Student: The target is UDP-3-O-(3-hydroxymyristoyl)glucosamine N-acyltransferase from Bacteria division WOR-3, possibly just one domain of it.

Target sequence: MSRNPEARVSPRASIAPSARIGSFVHIGPDVVIGPDTVIDSNVTIMGDTRIGTRVRIGPGTVIGCEGFGYEWRDGGYQHLVHTGRIVIEDDVEIGANVTIARAKKGRETRIGKGTKIDCLVHIAHNVLIGQHCIIVAQTGIAGSVVIGDNVTLAGQTGVKDHIRIGDGAIVYAKSALFRSIPARARYSGIPARPHDQMRRFWARLWHKFGREK

Starting minibinder: GKITAAENAALKARAKALAKELKAAKAELRAMMKADPGGDFDDEKDALQALWDQFMLVMDQILMYYLDNDIDDFEQYLKNNPNVMKQYQNPPSF

This is the structural model for those sequences.
């Protein structure tokens, strides 16, 4: 059994003997960690989380934070409790200071096999991410987004809630996605549009309005 | 090719129909959420977003038509169709 005396592990957690747990890690109840997985220092895994084989999780990452949801009642915002689970499949790599929110009751937040997530990414409640995606630093993914397989989200991309990103899509850096993206499409801009259209759109606007005088 | 004037007229008719459908769907979802503030409406939110996605695909084609002809006429089209303009400018908000 891989034990670090400075880690706090729930007695209801199940950790494969070959897993490596860093210092100051917190592992809550009903967490399953598969073989050859590495959890770096200062990671928090709140509970109800299944982590597969050969996963790597960078330091400072929080898995299982409460989903963002409130209702107005009695003159104030009351927090809506999220009781769903998180699944991180085999060969996923997650950078430092990533936040992954737990899903609503009866649903899950899931990261598919082989996906690589850079530092400082937020993955909101009920997000489904397919296999072999690349999600570059400071990307924010809002609730209930569905991302297919082999998708690339370049750095500082914002993804609106409840949209779908088709398999093989590529989203260029600093794009803001307000709507679903077809498979294998290339999108850029704010709001994001097909890349070729966005380039033509900006060329025409710049030509019509010119540079300042 | 280029979108013809007849094809653009058909696209505008579809955009108007979708905008009407969006207005009704937004109002219905808003009422459901008010009546059950703790309810899970993720499936309904997904459906509303998908409808807006369809609307935006139609609007992209209309925009391309006017970019190839006279872009000032796109602005006039939106002014003459206030509900289309409203839906075009306002993604579903949850």
């Amino acid at each position: 059994m891989s034990r670090n005396p400075e880690a706090r592990v729930s007695p209801r957690a199940s950790i494969a003997p070959s897993a490596r747990i860093g210092s100051f890690v917190h592992i809550g109840p009903d967490v399953v960690i598969g073989p050859d997985t590495v959890i770096d220092s200062n990671v928090t895994i709140m509970g109800d989380t299944r982590i597969g084989t050969r996963v790597r999780i960078g330091p400072g990452t929080v898995i299982g934070c409460e989903g963002f949801g409130y209702e107005w009642r009695d003159g104030g915002y009351q927090h809506l409790v999220h009781t769903g689970r998180i699944v991180i499949e085999d060969d996923v790599e997650i950078g430092a200071n990533v936040t992954i929110a737990r899903a609503k009751k009866g649903r899950e937040t899931r990261i598919g096999k082989g996906t690589k997530i850079d530092c400082l990414v937020h993955i909101a409640h009920n997000v489904l991410i397919g296999q072999h995606c690349i999600i570059v630093a400071q990307t924010g993914i809002a609730g209930s987004v569905v991302i297919g397989d082999n998708v690339t989200l370049a750095g500082q991309t914002g993804v609106k809630d409840h949209i779908r990103i088709g398999d093989g899509a590529i989203v260029y850096a600093k794009s803001a996605l307000f709507r679903s993206i077809p498979a294998r499409a290339r999108y850029s801009g704010i709001p994001a549009r097909p890349h070729d259209q966005m380039r033509r759109f900006w060329a025409r606007l710049w030509h019509k309005f010119g540079r300042e005088k | 090719g280029k979108i013809t004037a007849a094809e653009n007229a058909a696209l505008k008719a579809r955009a108007k129909a979708l905008a009407k459908e969006l207005k009704a769907a937004k109002a219905e979802l808003r009422a459901m959420m008010k009546a059950d503030p703790g309810g899970d409406f993720d499936d309904e939110k997904d459906a509303l977003q998908a409808l807006w996605d369809q609307f935006m695909l139609v609007m992209d084609q209309i925009l391309m038509y006017y970019l190839d002809n006279d872009i000032d006429d796109f602005e006039q089209y939106l002014k003459n169709n206030p509900n289309v303009m409203k839906q075009y400018q306002n993604p579903p908000s949850f």

Tutor: All structures and binding effects here are computed predictions, not measurements.

Student: The first trial is Asp40→Glu + Asp46→Leu + Pro91→Ile. Loop residue Asp40 forms a salt bridge with the target's Arg107, Asp46 in helix 2 hydrogen-bonds to its His162, and loop residue Pro91 rests against its Lys160 and Phe178. Is binding enhanced?

Tutor: No, it is predicted to be diminished, and no reliable pose emerges. Losing the hydrogen bond or proline's rigidity could matter, but the mutations are not separated. The starting design remains the parent.

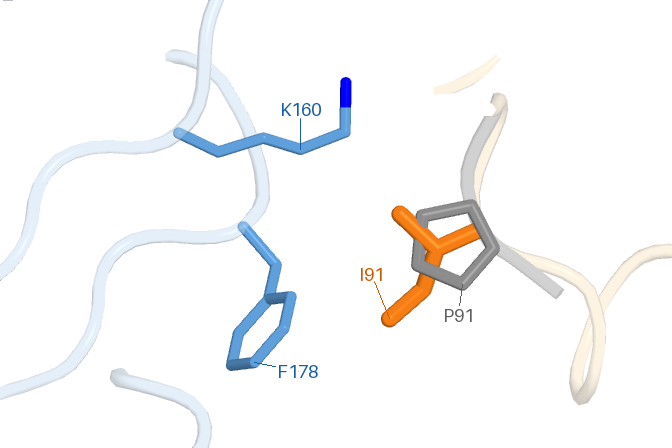
Pro91→Ile near target Lys160 and Phe178, with the old side chain gray, the new one orange and target residues blue. The close-ups each come from a single predicted structure, whose polar contacts are dashed; the discussion ignores those that don't recur across predictions.

Student: Next is Trp52→Phe + Ile71→Phe. Trp52 in helix 2 contacts the target's Phe178 and Arg179, while Ile71 in helix 3 grazes its Lys208. Stronger or weaker?

Tutor: Stronger, the predictions suggest, so this becomes the parent. Phe52 keeps only the Arg179 contact, and Phe71 reaches target Phe201. That aromatic pairing may be the gain, though neither mutation is tried alone.

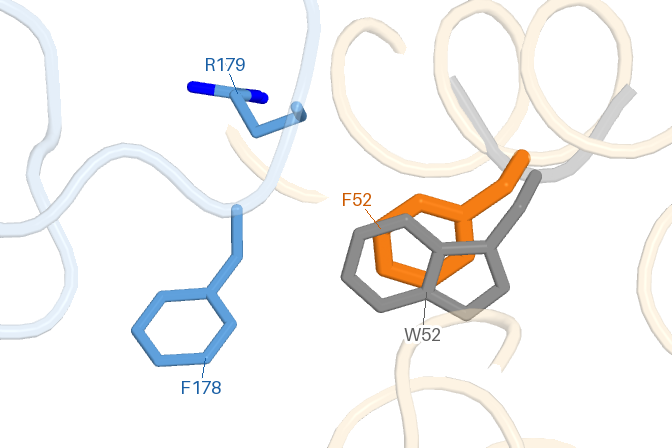
Trp52→Phe beside target Phe178 and Arg179.

Student: Consider Asp60→Tyr + Phe71→Arg. Besides Phe71's aromatic contact, this affects Asp60 in helix 2, which pairs with target Arg179, touches Pro194 and makes a backbone hydrogen bond with Gln197. How does it compare with the parent?

Tutor: Its predicted binding is far worse, with no dependable pose. Removing an acid and adding arginine probably both suit this positively charged surface poorly.

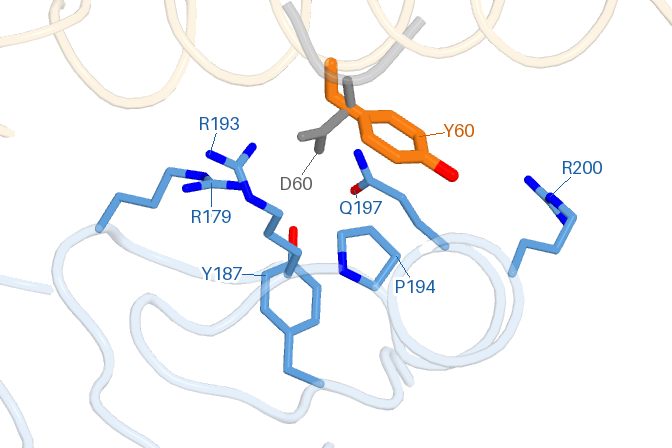
Asp60→Tyr among target Arg179, Tyr187, Arg193, Pro194, Gln197 and Arg200.

Student: Asp53 in helix 2 lies against the target's Arg179 and Ser180, hydrogen-bonding to Ser180's side chain and backbone. Does Asp53→Ser enhance binding?

Tutor: No, computed binding falls sharply, and the binder cannot be placed reliably. Serine is shorter and uncharged, so it probably cannot reproduce those bonds.

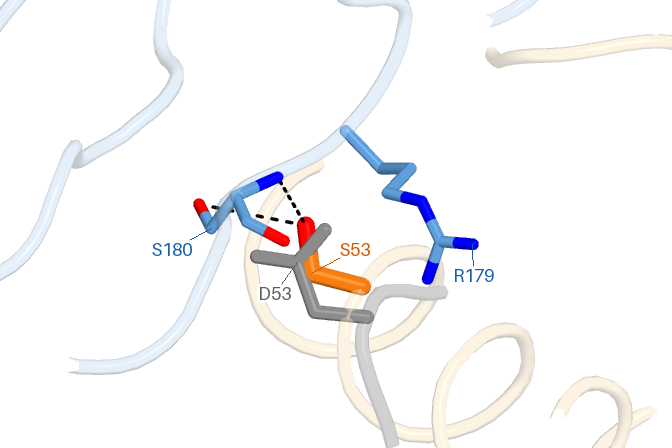
Asp53→Ser beside target Arg179 and Ser180.

Student: Would Asp40→Glu alone, at the loop's salt bridge to target Arg107, make a stronger or weaker candidate?

Tutor: Neither; it is predicted to be equivalent, and the parent stays. Glu40 touches target Lys104 instead. That bridge seems dispensable, which points suspicion at the first trial's other two mutations.

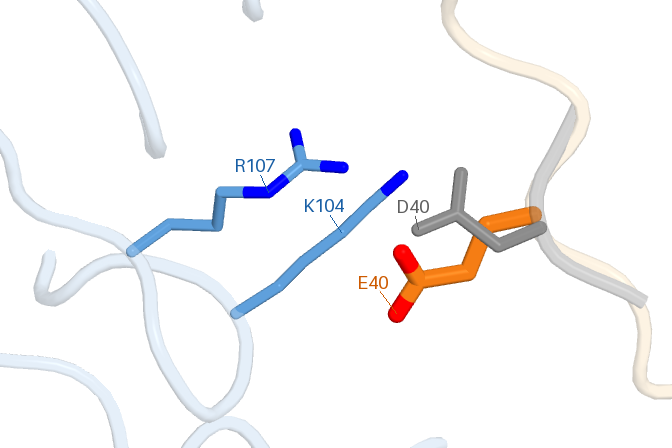
Asp40→Glu near target Lys104 and Arg107.

Student: Asp68 in helix 2 bridges to the target's Arg200. How does Asp68→Tyr compare?

Tutor: It is expected to bind worse than the parent. Tyr68 still touches Arg200, but contact apparently cannot replace charge pairing.

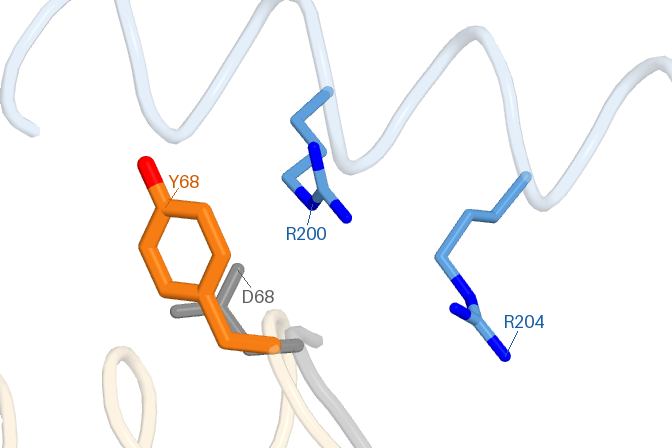
Asp68→Tyr near target Arg200 and Arg204.

Student: Asp60→Val changes only the acid paired with target Arg179. Is binding enhanced?

Tutor: No, it is greatly diminished in the prediction, with no trustworthy pose. This isolates position 60: valine cannot form the salt bridge, and its branching also suits helices poorly.

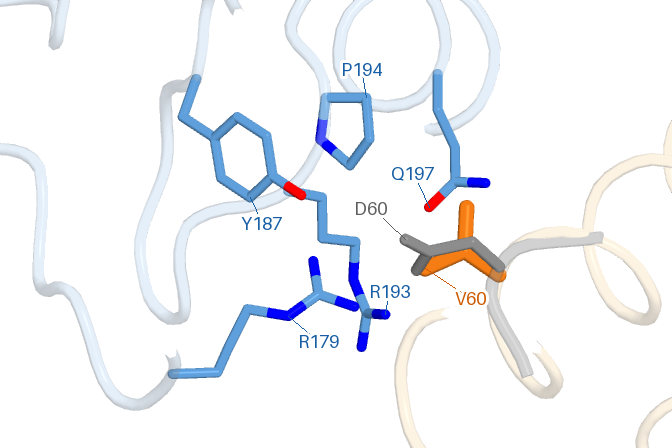
Asp60→Val laid onto the parent's pose, near target Arg179, Tyr187, Arg193, Pro194 and Gln197.

Student: Now Phe52→Trp + Asp53→Phe + Leu63→His, all in helix 2. The old residues contact the target's Arg179, Arg179 and Ser180, and Gln197, respectively. Stronger or weaker?

Tutor: Far weaker, by prediction, and without a credible pose. The starting design accommodates Trp52, so given the serine result I suspect the loss of Asp53, though His63 may contribute.

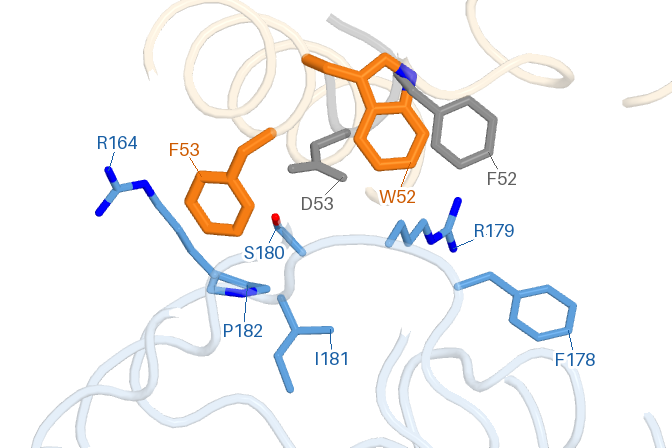
Asp53→Phe and Phe52→Trp near target Phe178, Arg179 and Ser180.

Student: What about Leu67→Glu + Pro91→Asn? Leu67 in helix 2 lies against the target's Arg200 and Arg204, with backbone hydrogen bonds to both, and Pro91 meets its Lys160 and Phe178. How does that compare?

Tutor: Modelled binding is worse than the parent's. Glu67 keeps only Arg204, and Asn91 only Phe178. Both polar replacements may sacrifice useful nonpolar packing.

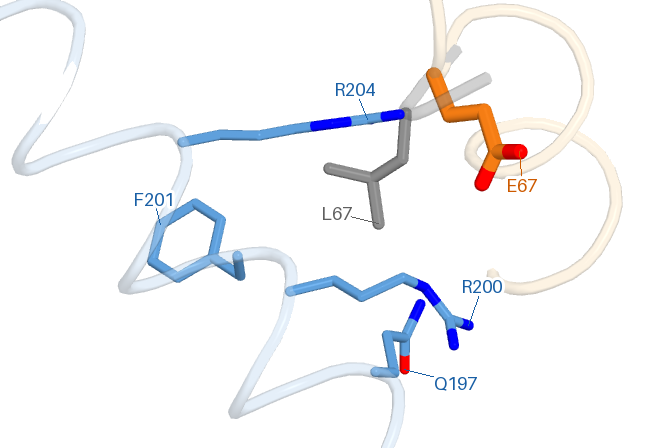
Leu67→Glu near target Arg200 and Arg204.

Student: Take Leu63→Phe + Leu67→Glu + Asp72→Glu. The leucines contact the target's Gln197 and that arginine pair, and Asp72 in helix 3 bridges to its Lys208. Is binding enhanced?

Tutor: No, the prediction has it diminished. Glu72 keeps its bridge, but Phe63 only brushes target Arg193 and Gln197. Glu67 gains a bridge to Arg200 while binder Asp68 loses its own, so the acids may simply trade partners.

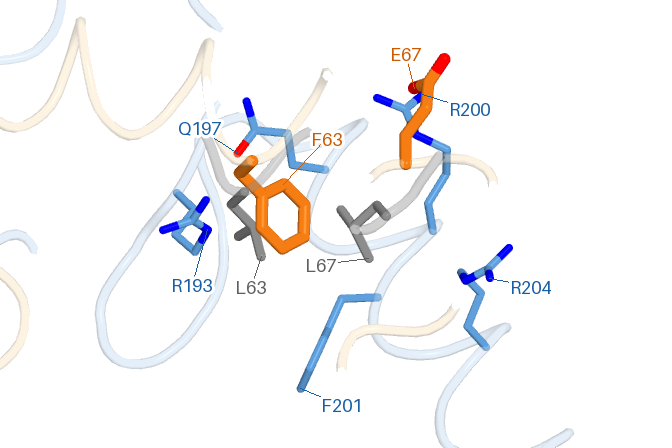
Leu67→Glu and Leu63→Phe near target Arg193, Gln197, Arg200 and Arg204.

Student: Next, Asp60→His + Phe71→Tyr + Phe94→Tyr. The old residues meet the target's Arg179, Phe201 and, from the binder's tail, His162. Stronger or weaker?

Tutor: Much weaker, the modelling suggests, with no settled pose. Losing Asp60's charge is the likeliest cause, and it obscures any effect of the tyrosines.

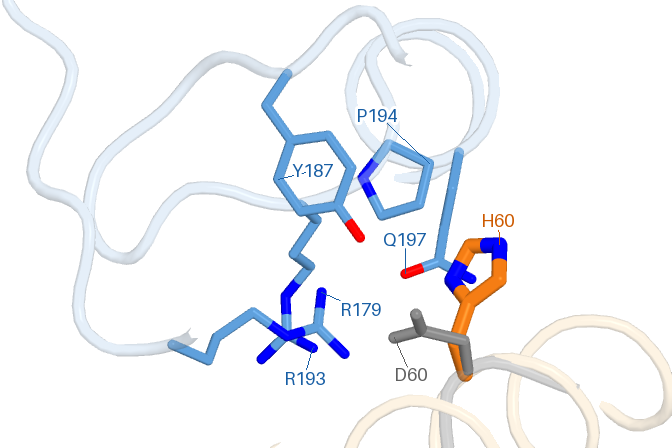
Asp60→His laid onto the parent's pose, near target Arg179, Arg193 and Gln197.

Student: Met56 in helix 2 lies along target Arg179 and makes a backbone hydrogen bond with it. How does Met56→Glu compare?

Tutor: It is predicted to bind worse, although Glu56 bridges to target Arg179 and Arg193. That backbone bond disappears, as do binder Tyr88's bond to Arg193 and Asp60's to Gln197. The new acid may disturb its neighbors, but the contacts give no clear answer.

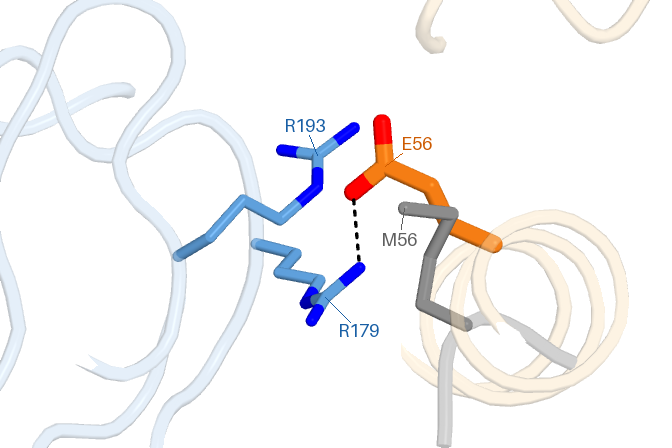
Met56→Glu near target Arg179 and Arg193.

Student: Consider Gln49→Glu + Asp60→Ala. Gln49 in helix 2 hydrogen-bonds to the target's Lys160 and Phe178 backbone and touches its His162 and Ile163, while Asp60 pairs with its Arg179. Is binding enhanced?

Tutor: No, computed binding is greatly diminished, and the pose is uncertain. Glutamate lacks glutamine's hydrogen-bond donor, but losing Asp60 could suffice. Alanine suits helices, so the missing acid looks like the common problem there.

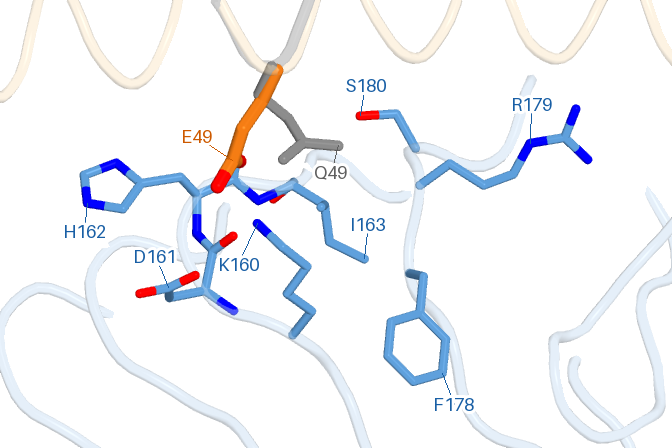
Gln49→Glu laid onto the parent's pose, near target Lys160, His162, Ile163 and Phe178.

Student: Now Lys45→Ile + Leu67→Asp + Tyr88→Phe. Lys45 in helix 2 touches the target's His162, Leu67 its Arg200 and Arg204, and Tyr88 in helix 4 hydrogen-bonds to its Arg193. Stronger or weaker?

Tutor: Weaker, according to the prediction. Ile45 retains His162, but Asp67 and Phe88 make no lasting contact, and binder Asp68 and Asp72 lose their salt bridges. Leucine's bulk and tyrosine's hydroxyl may both be missed.

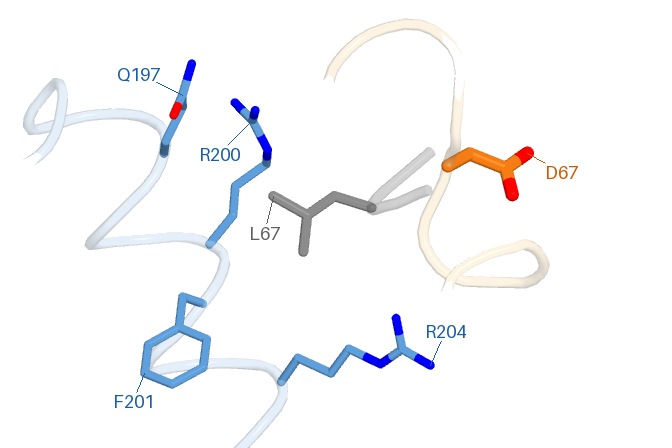
Leu67→Asp near target Arg200 and Arg204.

Student: Asp53→Glu lengthens the acid bonded to target Ser180. How does it compare?

Tutor: Its expected binding is worse than the parent's. Glu53 keeps the Ser180 bonds, but binder Phe52 loses target Arg179, and Asp60 its bond to Gln197. The extra length may nudge the helix out of position.

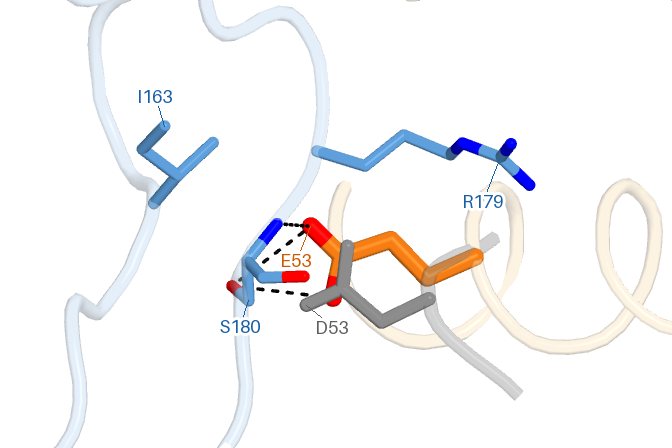
Asp53→Glu near target Ile163, Arg179 and Ser180.

Student: Leu57 in helix 2 only skims the target's Arg179 and Pro182. Does Leu57→Asp enhance binding?

Tutor: Yes, it is predicted to, and this becomes the parent. Asp57 bridges to Arg179, whose backbone hydrogen bond shifts from binder Met56 to Asp53. Unlike Glu56, this acid replaces a residue making little contact, so it probably adds attraction at little cost.

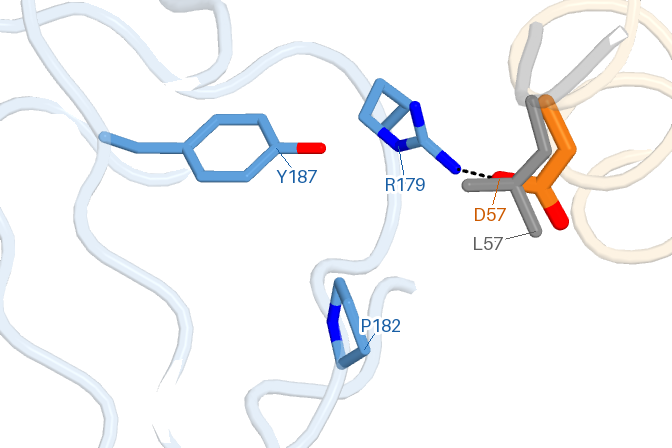
Leu57→Asp near target Arg179, Pro182 and Tyr187.

Student: Next is Asp43→Glu + Met64→Asn + Gln89→His. Met64 in helix 2 rests against target Gln197, while Asp43 in that helix and Gln89 in helix 4 have no stable target contact. Stronger or weaker?

Tutor: Stronger, the modelling indicates, and all three are kept. Asn64 hydrogen-bonds to Gln197, while Glu43 and His89 stay unengaged and binder Asp60 loses a bridge to target Arg193. Pairing two amides plausibly helps, but Asn64 is not tested alone.

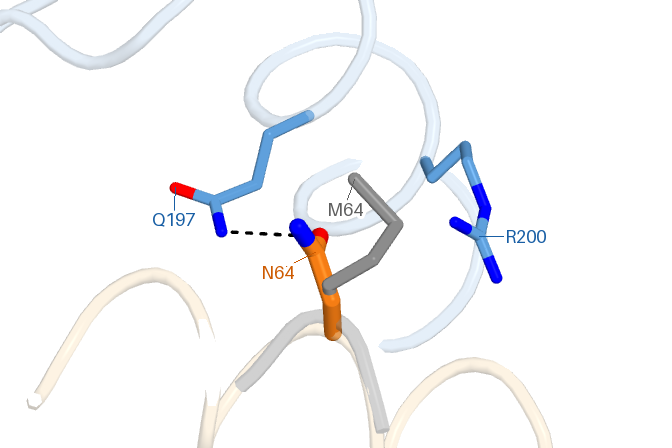
Met64→Asn near target Gln197 and Arg200.

Student: Which design is best overall?

Tutor: That last one, predicted to bind far better than the start. It carries Asp43→Glu + Trp52→Phe + Leu57→Asp + Met64→Asn + Ile71→Phe + Gln89→His.

Final sequence: GKITAAENAALKARAKALAKELKAAKAELRAMMKADPGGDFDEEKDALQALFDQFMDVMDQILNYYLDNDFDDFEQYLKNNPNVMKQYHNPPSF

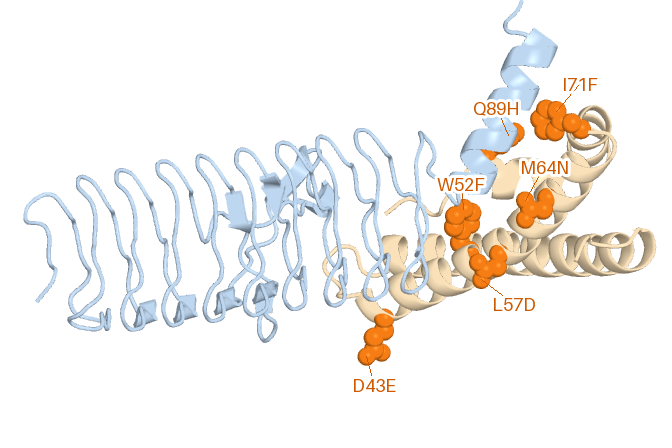
The final complex, with the target pale blue, the binder pale orange and side chains that differ from the start as orange spheres.

Student: So what does this target want from a binder?

Tutor: The predictions favor well-placed acids along helix 2: Asp53 bonding to target Ser180, Asp57 and Asp60 pairing with target Arg179, and Asp68 with target Arg200. Between them, they favor Met56 against the target's Arg179 and probably Leu67 against its Arg200 and Arg204.

Support for Phe71 against target Phe201 and Asn64 against target Gln197 comes only from combined mutations. Binder Gln49, Asp46, Tyr88 and Pro91 also look worth keeping, though none is changed alone, while position 40 accepts either acid.

The predictions argue against removing the acid at 53, 60 or 68, lengthening Asp53, or trading the nonpolar contacts at 56 and 67 for more charge. Even on this arginine-rich surface, an added acid seems to help only where it displaces little of value.